Scientist: The target is the putative Se/S carrier protein-like domain-containing protein from Syntrophomonadaceae.

Target sequence: MDKSLFRTNDYCLFTFGSTSHALKAEAHLKRIGANFITIPTLREISASCGLSIKMYCDNREAYYCSIKENNILVDGVYHVTKRGNKLELQKIEGK

Starting binder: GKEIEKLLEKLSKSLKKVKGMSFEEAEKKTNELYDEVIEEFIKLGFSIYAFVKAISKVIQKAFEKYGFSEELYYLMFMVLVEVVQANQ

Backbone model:
């Protein structure tokens, strides 16, 4: 587990509509040596799958494109910022 | 049915005992517990996806009930994915 990624208060998140796609995305990202962690989906997000993928936002577009090229469906993409006890959640549209 | 429910209840109680272990001990114990449960799911004809869904719910309920650290909570999900990948 990357301790810096685990602790960051500013990150990007993929959510999934099914467990199948979440697991395929995880396996794919492992295969390409991506820097990510699998986390429980934030309770603030309405999603069908309770598994989400956390990454540094600098990697978001590259990982998204790689997953899409492998016919793995991402349900939602979010930018998450935690400031003290406040969680800011911005859904990234059209990507 | 009721066989899986009893197994998941036992898992939930066993996960309580992981609280307070070192990270390495918690990882090893959690892996052992999930291996036993996934064996039974496969034996009864359940899919790996059903296993992930059930264990995710158990972890979430245990976190709420027993008050695990966020680090332990993430570890429990990390181990879940590792166990699933080893059985695909």
């Amino acid at each position: 587990m990357d301790k810096s990624l685990f602790r960051t208060n500013d990150y990007c998140l993929f959510t999934f509509g099914s467990t199948s796609h979440a697991l395929k995305a995880e396996a794919h990202l492992k295969r390409i040596g991506a820097n990510f962690i699998t986390i429980p989906t934030l309770r603030e997000i309405s999603a069908s799958c309770g598994l989400s993928i956390k990454m540094y936002c600098d990697n978001r577009e590259a990982y998204y494109c790689s997953i899409k090229e492998n016919n793995i469906l991402v349900d939602g993409v979010y930018h998450v910022t935690k400031r003290g006890n406040k969680l800011e959640l911005q859904k990234i549209e059209g990507k | 049915g009721k066989e899986i429910e009893k197994l998941l209840e036992k898992l939930s109680k066993s996960l309580k005992k992981v609280k307070g272990m070192s990270f390495e001990e918690a990882e090893k114990k959690t892996n052992e517990l999930y291996d036993e449960v996934i064996e039974e799911f496969i034996k009864l004809g359940f899919s790996i996806y059903a296993f992930v869904k059930a264990i995710s719910k158990v972890i979430q309920k245990a976190f709420e009930k027993y008050g695990f650290s966020e680090e332990l909570y993430y570890l429990m999900f990390m181990v879940l994915v590792e166990v699933v990948q080893a059985n695909q």

Colleague: All the structures and binding outcomes here come from a prediction model, not from measurement.

Scientist: The starting binder is our template. What does Lys16Glu do? That lysine, in the binder's first helix, has no steady contact with the target.

Colleague: It scores below the template, and the model cannot place the variant with confidence. The charge is reversed, but no lost contact explains the result.

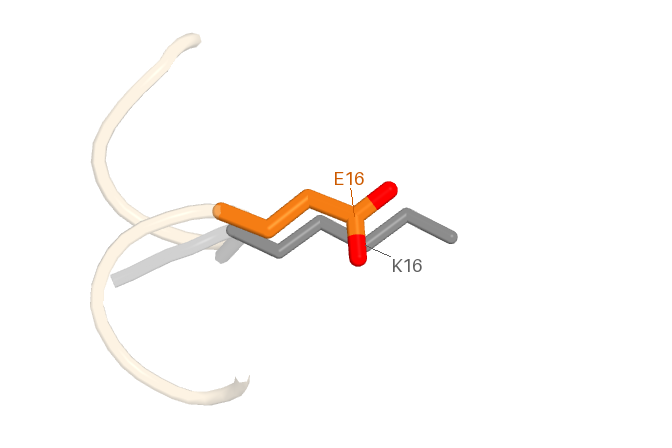
Lys16Glu, with no target residue near enough to draw; close-ups show old side chains in gray, new ones in orange and target residues in blue. Throughout, dashed lines are the polar contacts of just the one model drawn; some don't hold up in repeat predictions, and the text doesn't count them.

Scientist: Next come Tyr49Gly, Glu71Ala and Val81Ile. Tyr49, in helix 3, rests on the target's Thr19, Ser20 and Leu23. In helix 4, Glu71 meets target Phe6, and Val81 meets target Glu26 and Thr38.

Colleague: The calculation strongly disfavors them, and no reliable pose emerges. Glycine and alanine remove packing surface, and glycine can loosen a helix, though the three effects can't be separated.

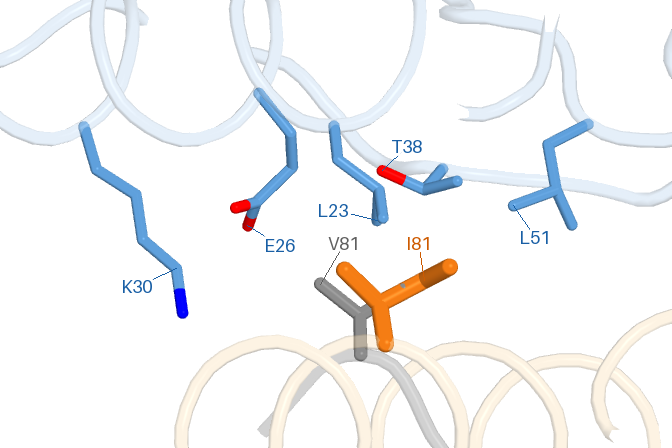
Val81Ile near target Leu23, Glu26, Lys30, Thr38 and Leu51.

Scientist: What about Val52Tyr with Glu70Trp? Val52 lies against the target's Thr19 and Leu51, while Glu70 only grazes its Phe6.

Colleague: That pair scores far below the template, leaving the binder's placement uncertain. Both edits add bulk, and a tyrosine ring may not fit where the compact valine sits.

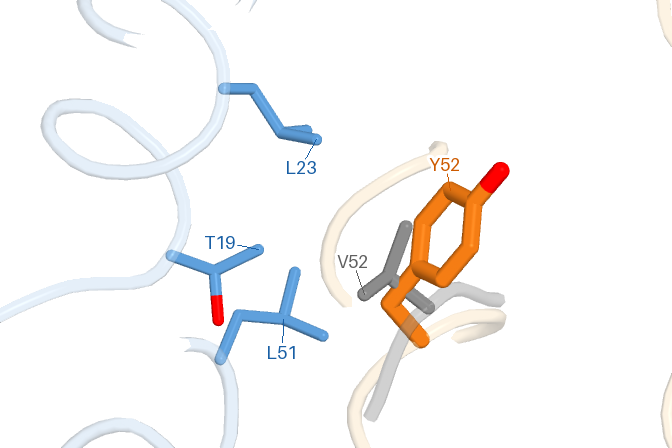
Val52Tyr, overlaid on the template's pose, with target Thr19, Leu23 and Leu51.

Scientist: And Tyr49Trp with Val84Met? Both original residues touch the target's Leu23, and Tyr49 also covers its Thr19 and Ser20.

Colleague: By the model, this variant is much less likely to bind. It has no dependable pose. Two larger side chains may crowd the same leucine, even though both are hydrophobic.

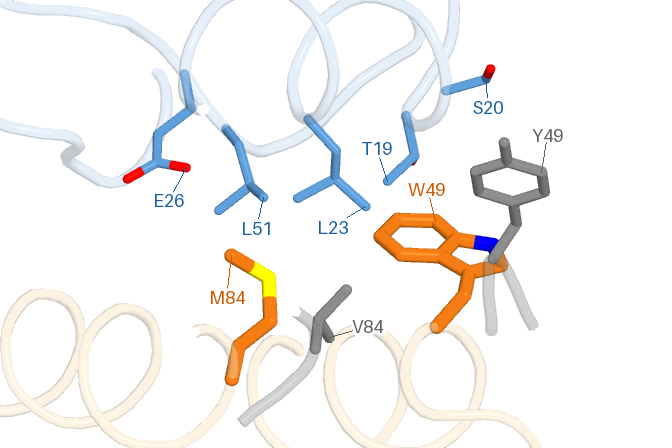
Tyr49Trp and Val84Met near target Thr19, Ser20, Leu23, Glu26 and Leu51.

Scientist: Consider Tyr49Phe, Phe77Met and Val81Thr. Besides the Tyr49 and Val81 contacts, this involves Phe77 in helix 4, which sits on target Pro40 and Leu51.

Colleague: The set is inferior by the score, with no settled pose. Each edit is fairly conservative, but together they remove a hydroxyl, swap a ring for a flexible chain and make a nonpolar site polar. Any of those might matter.

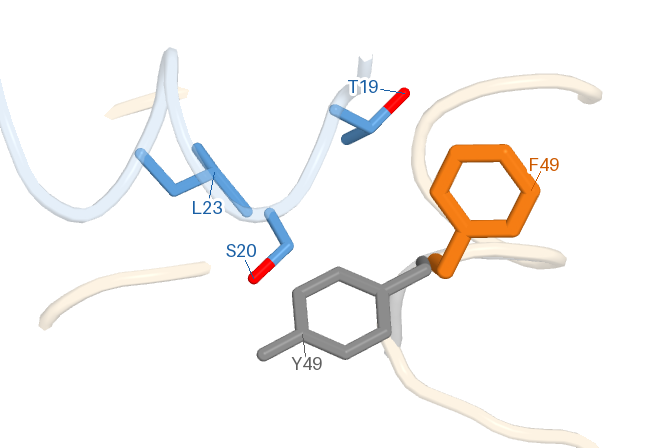
Tyr49Phe, overlaid on the template's pose, with target Thr19, Ser20 and Leu23.

Scientist: How do Val52Arg and Tyr74Leu fare? Val52 touches the target's Thr19 and Leu51, and Tyr74 lies across its Phe6, Ile39 and Pro40.

Colleague: They fall far below the template, and the docking is unresolved. Arginine may put a charge against nonpolar surface, while leucine probably covers less than the tyrosine ring does.

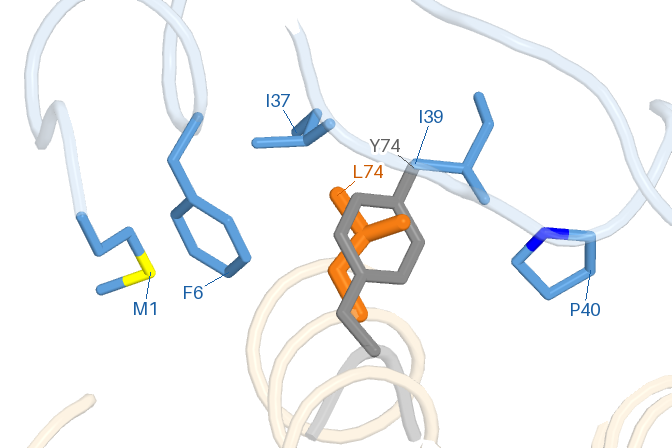
Tyr74Leu near target Met1, Phe6, Ile37, Ile39 and Pro40.

Scientist: Now Tyr49Ser, Phe77Met and Val81Arg, at the three positions that meet the target around Leu23, Pro40 and Thr38, respectively.

Colleague: These are heavily disfavored by the calculation, which finds no convincing arrangement. Losing two rings while adding a long, charged side chain plausibly disrupts the packing.

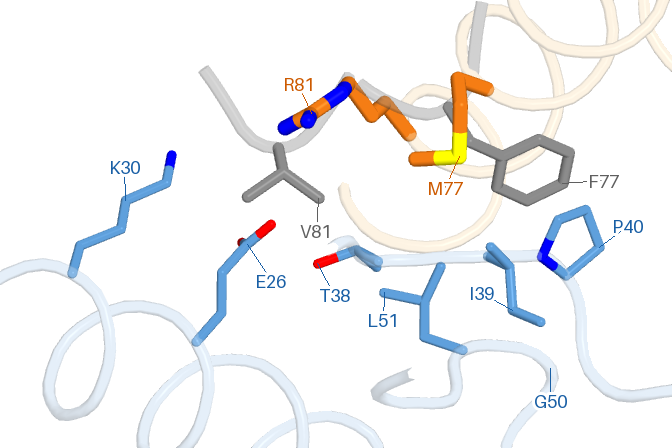
Phe77Met and Val81Arg near target Glu26, Lys30, Thr38, Pro40 and Leu51.

Scientist: What of Ser56Ile and Glu70Ala? Ser56, in helix 3, just brushes the target's Leu51, and Glu70 its Phe6.

Colleague: The variant is markedly inferior by the score and cannot be placed reliably. Such faint contacts don't explain that much, although isoleucine may need more room than the serine site offers.

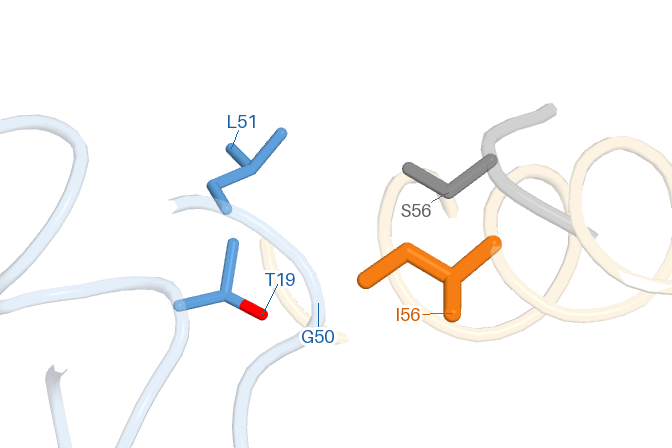
Ser56Ile, overlaid on the template's pose, with target Thr19, Gly50 and Leu51.

Scientist: Take Val52Tyr with Glu71Asp and Glu82Asp. Val52 contacts target Thr19 and Leu51, Glu71 contacts target Phe6, and Glu82 has no lasting partner.

Colleague: The model makes this much less likely to bind, with no trustworthy pose. Every trial with a large residue at 52 has lost, suggesting limited space, but none changes it alone. Aspartate also suits helices less well than glutamate.

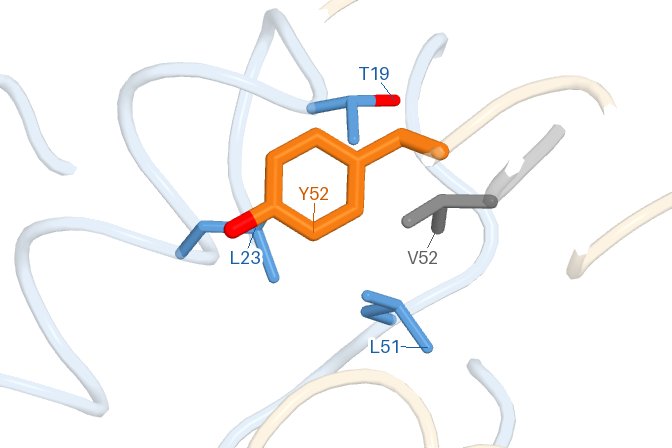
Val52Tyr from this trial, overlaid on the template's pose, with target Thr19, Leu23 and Leu51.

Scientist: And Tyr73His with Phe77Lys? Both original rings lean on the target's Pro40, and Phe77 also reaches its Leu51.

Colleague: They score far below the template, and the complex is poorly defined. Proline and leucine offer nonpolar surface, probably a poor match for a more polar ring and a charged lysine.

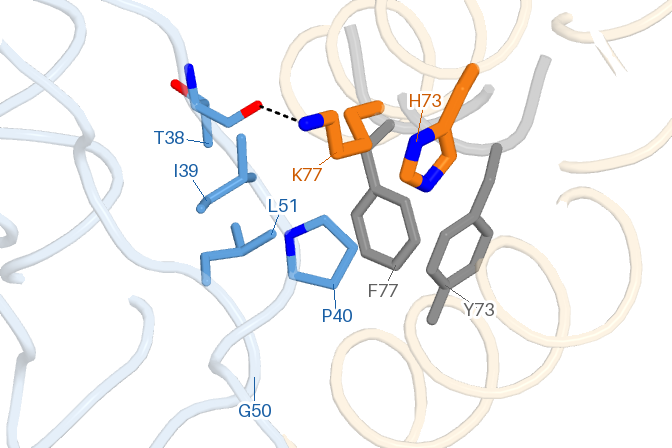
Phe77Lys and Tyr73His near target Thr38, Ile39, Pro40, Gly50 and Leu51.

Scientist: What happens with Gln60Leu, Phe77Thr and Gln85Arg? Gln60 has no steady contact, Phe77 covers target Pro40 and Leu51, and Gln85 hydrogen-bonds to target Glu26.

Colleague: The calculation strongly favors this set, which becomes the template. The binder shifts. Leu60 settles on the target's Pro40, and Thr77 on its Thr38, Ile39 and Pro40. Arg85 forms a salt bridge with target Glu26 and a hydrogen bond to the backbone of target Leu23.

Elsewhere, binder Ser56 meets Pro40 and bonds to the target's backbone at Gly50, while binder Lys53 bonds to it at Ala47. Binder Tyr49, Val52 and Glu71 lose their contacts with target Ser20, Thr19 and Phe6, respectively. A smaller residue at 77 may let the helices reseat, with leucine supplying nonpolar cover and arginine a complementary charge, but no single edit can take the credit.

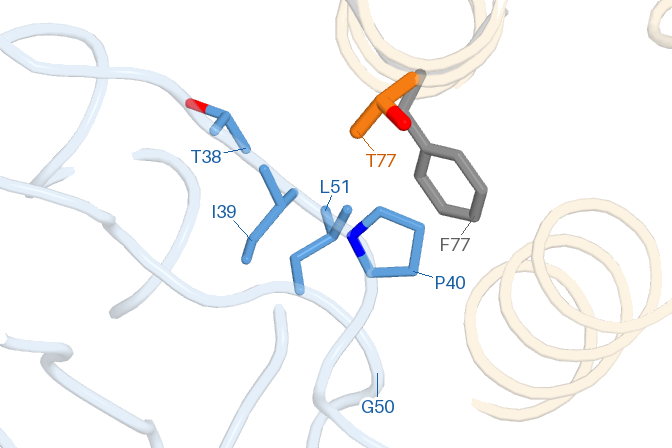
Phe77Thr near target Thr38, Ile39, Pro40, Gly50 and Leu51.

Scientist: From that template, what do Glu64Gln and Glu70Arg do? Glu64 now forms a salt bridge with the target's Arg43. Glu70 forms one with its Arg7 and lies against that residue and Phe6.

Colleague: The result is far inferior by the score, and the pose becomes uncertain. One acid is neutralized and the other turned positive, so both bridges are presumably lost, with possible repulsion from Arg7.

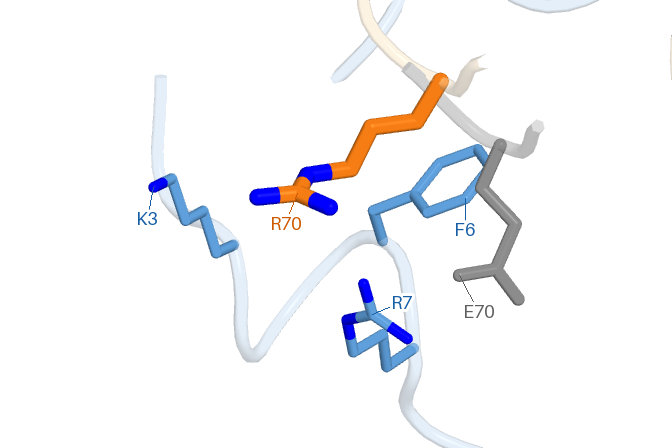
Glu70Arg near target Lys3, Phe6 and Arg7.

Scientist: Then Ser56Pro, Glu71Tyr and Tyr74Leu? Ser56 nestles against target Pro40 and Gly50, bonding to the latter's backbone. Glu71 pairs with target Arg7, and Tyr74 touches target Met1, Phe6 and Ile37.

Colleague: This variant is much less likely to bind, by the model, and has no reliable placement. Proline lacks serine's hydroxyl and tends to kink helices. Giving up a charge pair and the ring at 74 could add to the cost.

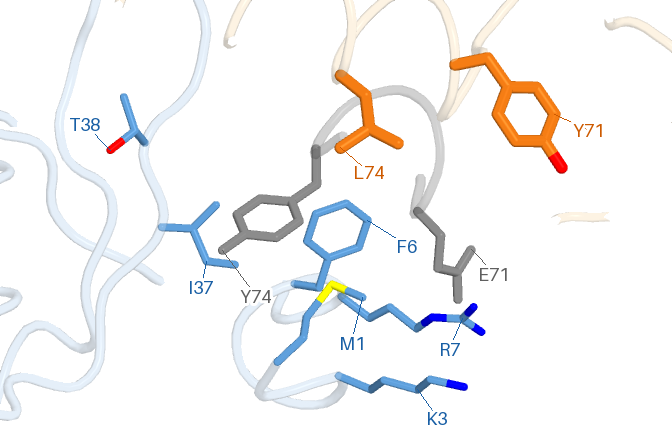
Tyr74Leu and Glu71Tyr, overlaid on the template's pose, with target Met1, Lys3, Phe6, Arg7 and Ile37.

Scientist: How about Glu71Phe, Tyr73Glu and Arg85Lys? Glu71 pairs with the target's Arg7, Tyr73 rests on its Ile39 and Pro40, and Arg85 holds its Glu26 and Leu23 backbone.

Colleague: They are sharply disfavored, and the calculation settles on no pose. The first edit removes a charge from a charged partner, and the second puts one against nonpolar surface. Lysine stays positive but may not reproduce arginine's multiple bonds.

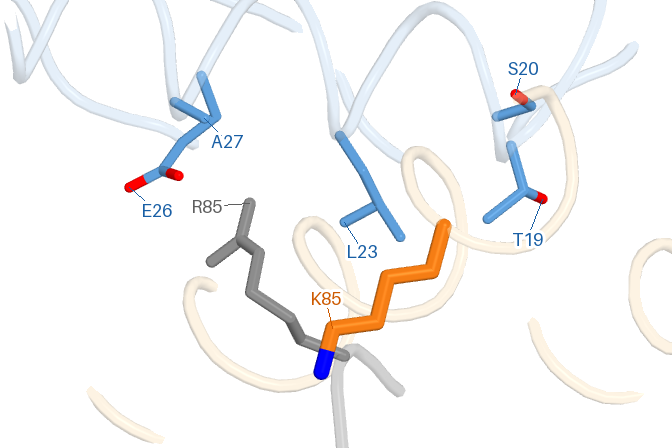
Arg85Lys, overlaid on the template's pose, with target Thr19, Ser20, Leu23, Glu26 and Ala27.

Scientist: What about Ile48Ala alone? This helix 3 isoleucine makes no consistent contact with the target.

Colleague: It scores far above the template and is carried forward. Ala48 only skims the target's Thr19. Binder Tyr49 gains contact with target Cys49, and binder Gln88 with target Leu23, while binder Lys53 loses its bond to target Ala47. Alanine's own contact hardly explains the gain, so less bulk or a steadier helix may be helping its neighbors sit well.

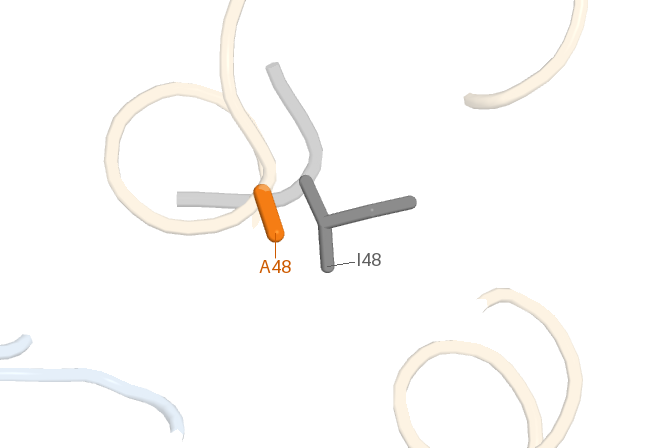
Ile48Ala, with no target residue near enough to draw.

Scientist: Next are Glu39Lys and Tyr49Asp. Glu39, in helix 2, has no steady partner. Tyr49 now lies on target Ser48 and Cys49 and hydrogen-bonds to the Ser48 backbone.

Colleague: The score is about level, so the template stays. Lys39 finds no partner either, while Asp49 hydrogen-bonds to the side chain and backbone of target Thr19. Binder Val52, Lys53 and Glu71 gain contacts with target Thr19, Ala47 and Arg7, respectively. Binder Lys53, Tyr73 and Gln88 lose theirs with target Ser48, Phe6 and Leu23. The gains and losses may simply cancel.

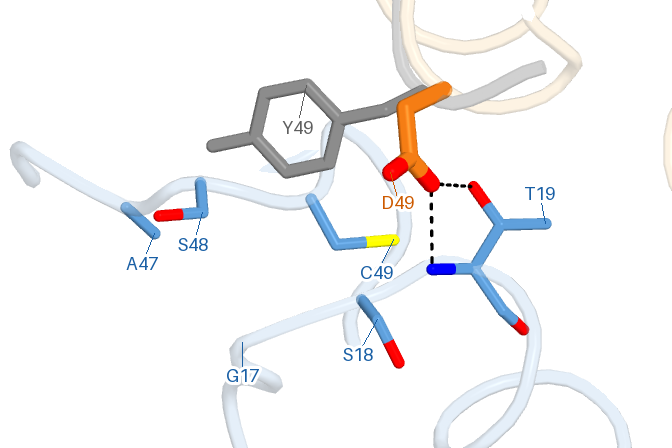
Tyr49Asp near target Gly17, Ser18, Thr19, Ala47, Ser48 and Cys49.

Scientist: And Tyr49Asp with Lys61Asp? Tyr49 still sits on target Ser48 and Cys49, and Lys61, in helix 3, has no regular contact.

Colleague: This pair is superior by the score, and both edits enter the template. Asp49 again bonds to the target's Thr19, and Asp61 forms a salt bridge with its Arg43. Binder Val52 regains Thr19, and binder Lys53 moves its backbone bond from target Ser48 to Ala47. Since Tyr49Asp brought no net gain alongside Glu39Lys, turning a positive charge into an acid near Arg43 is the likelier cause, though Lys61Asp is never tried alone.

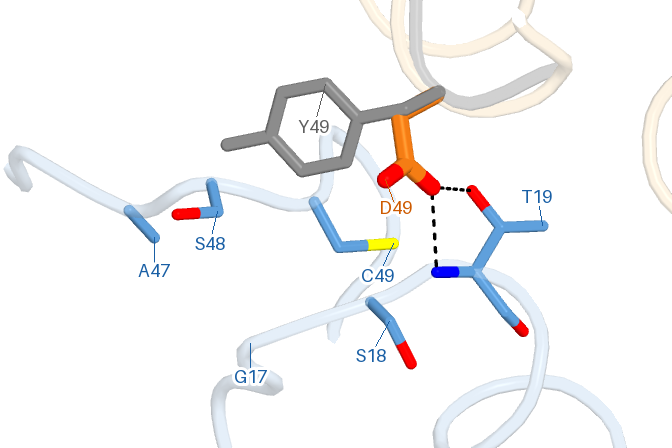
Tyr49Asp from this trial, near target Gly17, Ser18, Thr19, Ala47, Ser48 and Cys49.

Scientist: What does Lys13Asn do? That helix 1 lysine has no stable contact with the target.

Colleague: The calculation is essentially indifferent, and the edit isn't kept. Asn13 makes no steady contact either, which probably explains the tolerance.

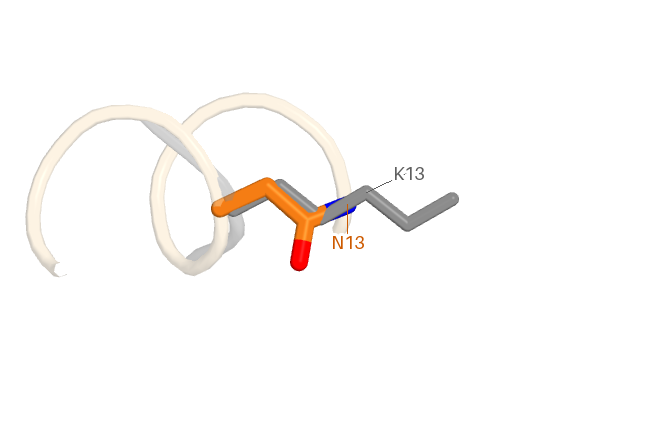
Lys13Asn, with no target residue near enough to draw.

Scientist: And Ser56Trp? The serine sits against the target's Pro40 and Gly50, with a hydrogen bond to the Gly50 backbone.

Colleague: It scores far below the template, and the model loses confidence in the pose. This edit stands alone, so the cost belongs to position 56. Tryptophan probably overfills a tight spot and forfeits the hydroxyl's bond, consistent with the losses in the trials containing isoleucine or proline there.

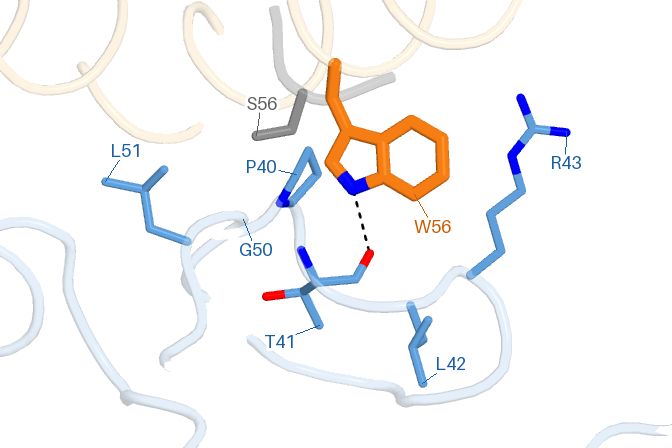
Ser56Trp near target Pro40, Thr41, Leu42, Arg43, Gly50 and Leu51.

Scientist: Which design comes out best overall?

Colleague: The one carrying Ile48Ala, Tyr49Asp, Gln60Leu, Lys61Asp, Phe77Thr and Gln85Arg. It scores far above the start, with a confidently predicted interface.

Final binder: GKEIEKLLEKLSKSLKKVKGMSFEEAEKKTNELYDEVIEEFIKLGFSADAFVKAISKVILDAFEKYGFSEELYYLMTMVLVEVVRANQ

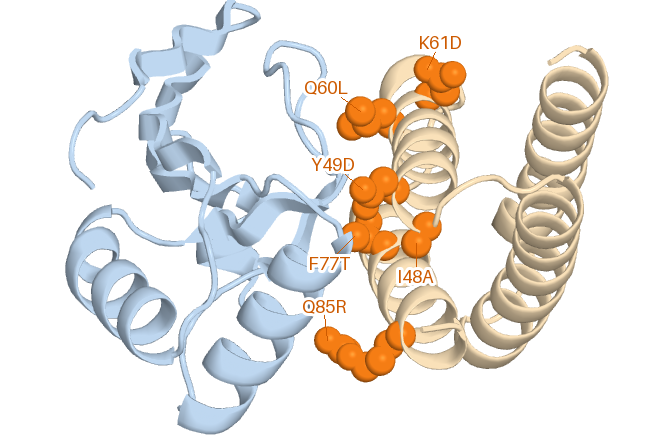
The final complex, with the target pale blue, the binder pale orange and side chains that differ from the start as orange spheres.

Scientist: So what does this target want from a binder?

Colleague: The predictions favor a close-fitting, largely nonpolar center on helices 3 and 4. Binder Ile59, Leu60, Tyr73 and Thr77 surround the target's Pro40, while Val52, Leu80 and Val81 cover its Leu51. Binder Tyr74 lies on target Met1 and Ile37. Small side chains appear to suit 48 and 56: alanine at the first, and at the second a serine that bonds to the target's Gly50 backbone.

Around that center, they favor complementary charges: acids at binder 61 and 64 for target Arg43, acids at 70 and 71 for target Arg7 and Lys3, and arginine at 85 for target Glu26. Binder Asp49 and Lys53 add hydrogen bonds to target Thr19 and Ala47.

They argue against bulk or proline at 56, large residues at 52, charges at 73 or 77, leucine in place of the ring at 74, and removing the acids that face the target's arginines. The warning about bulk at 56 is the firmest, because the others rest on edits made in combination.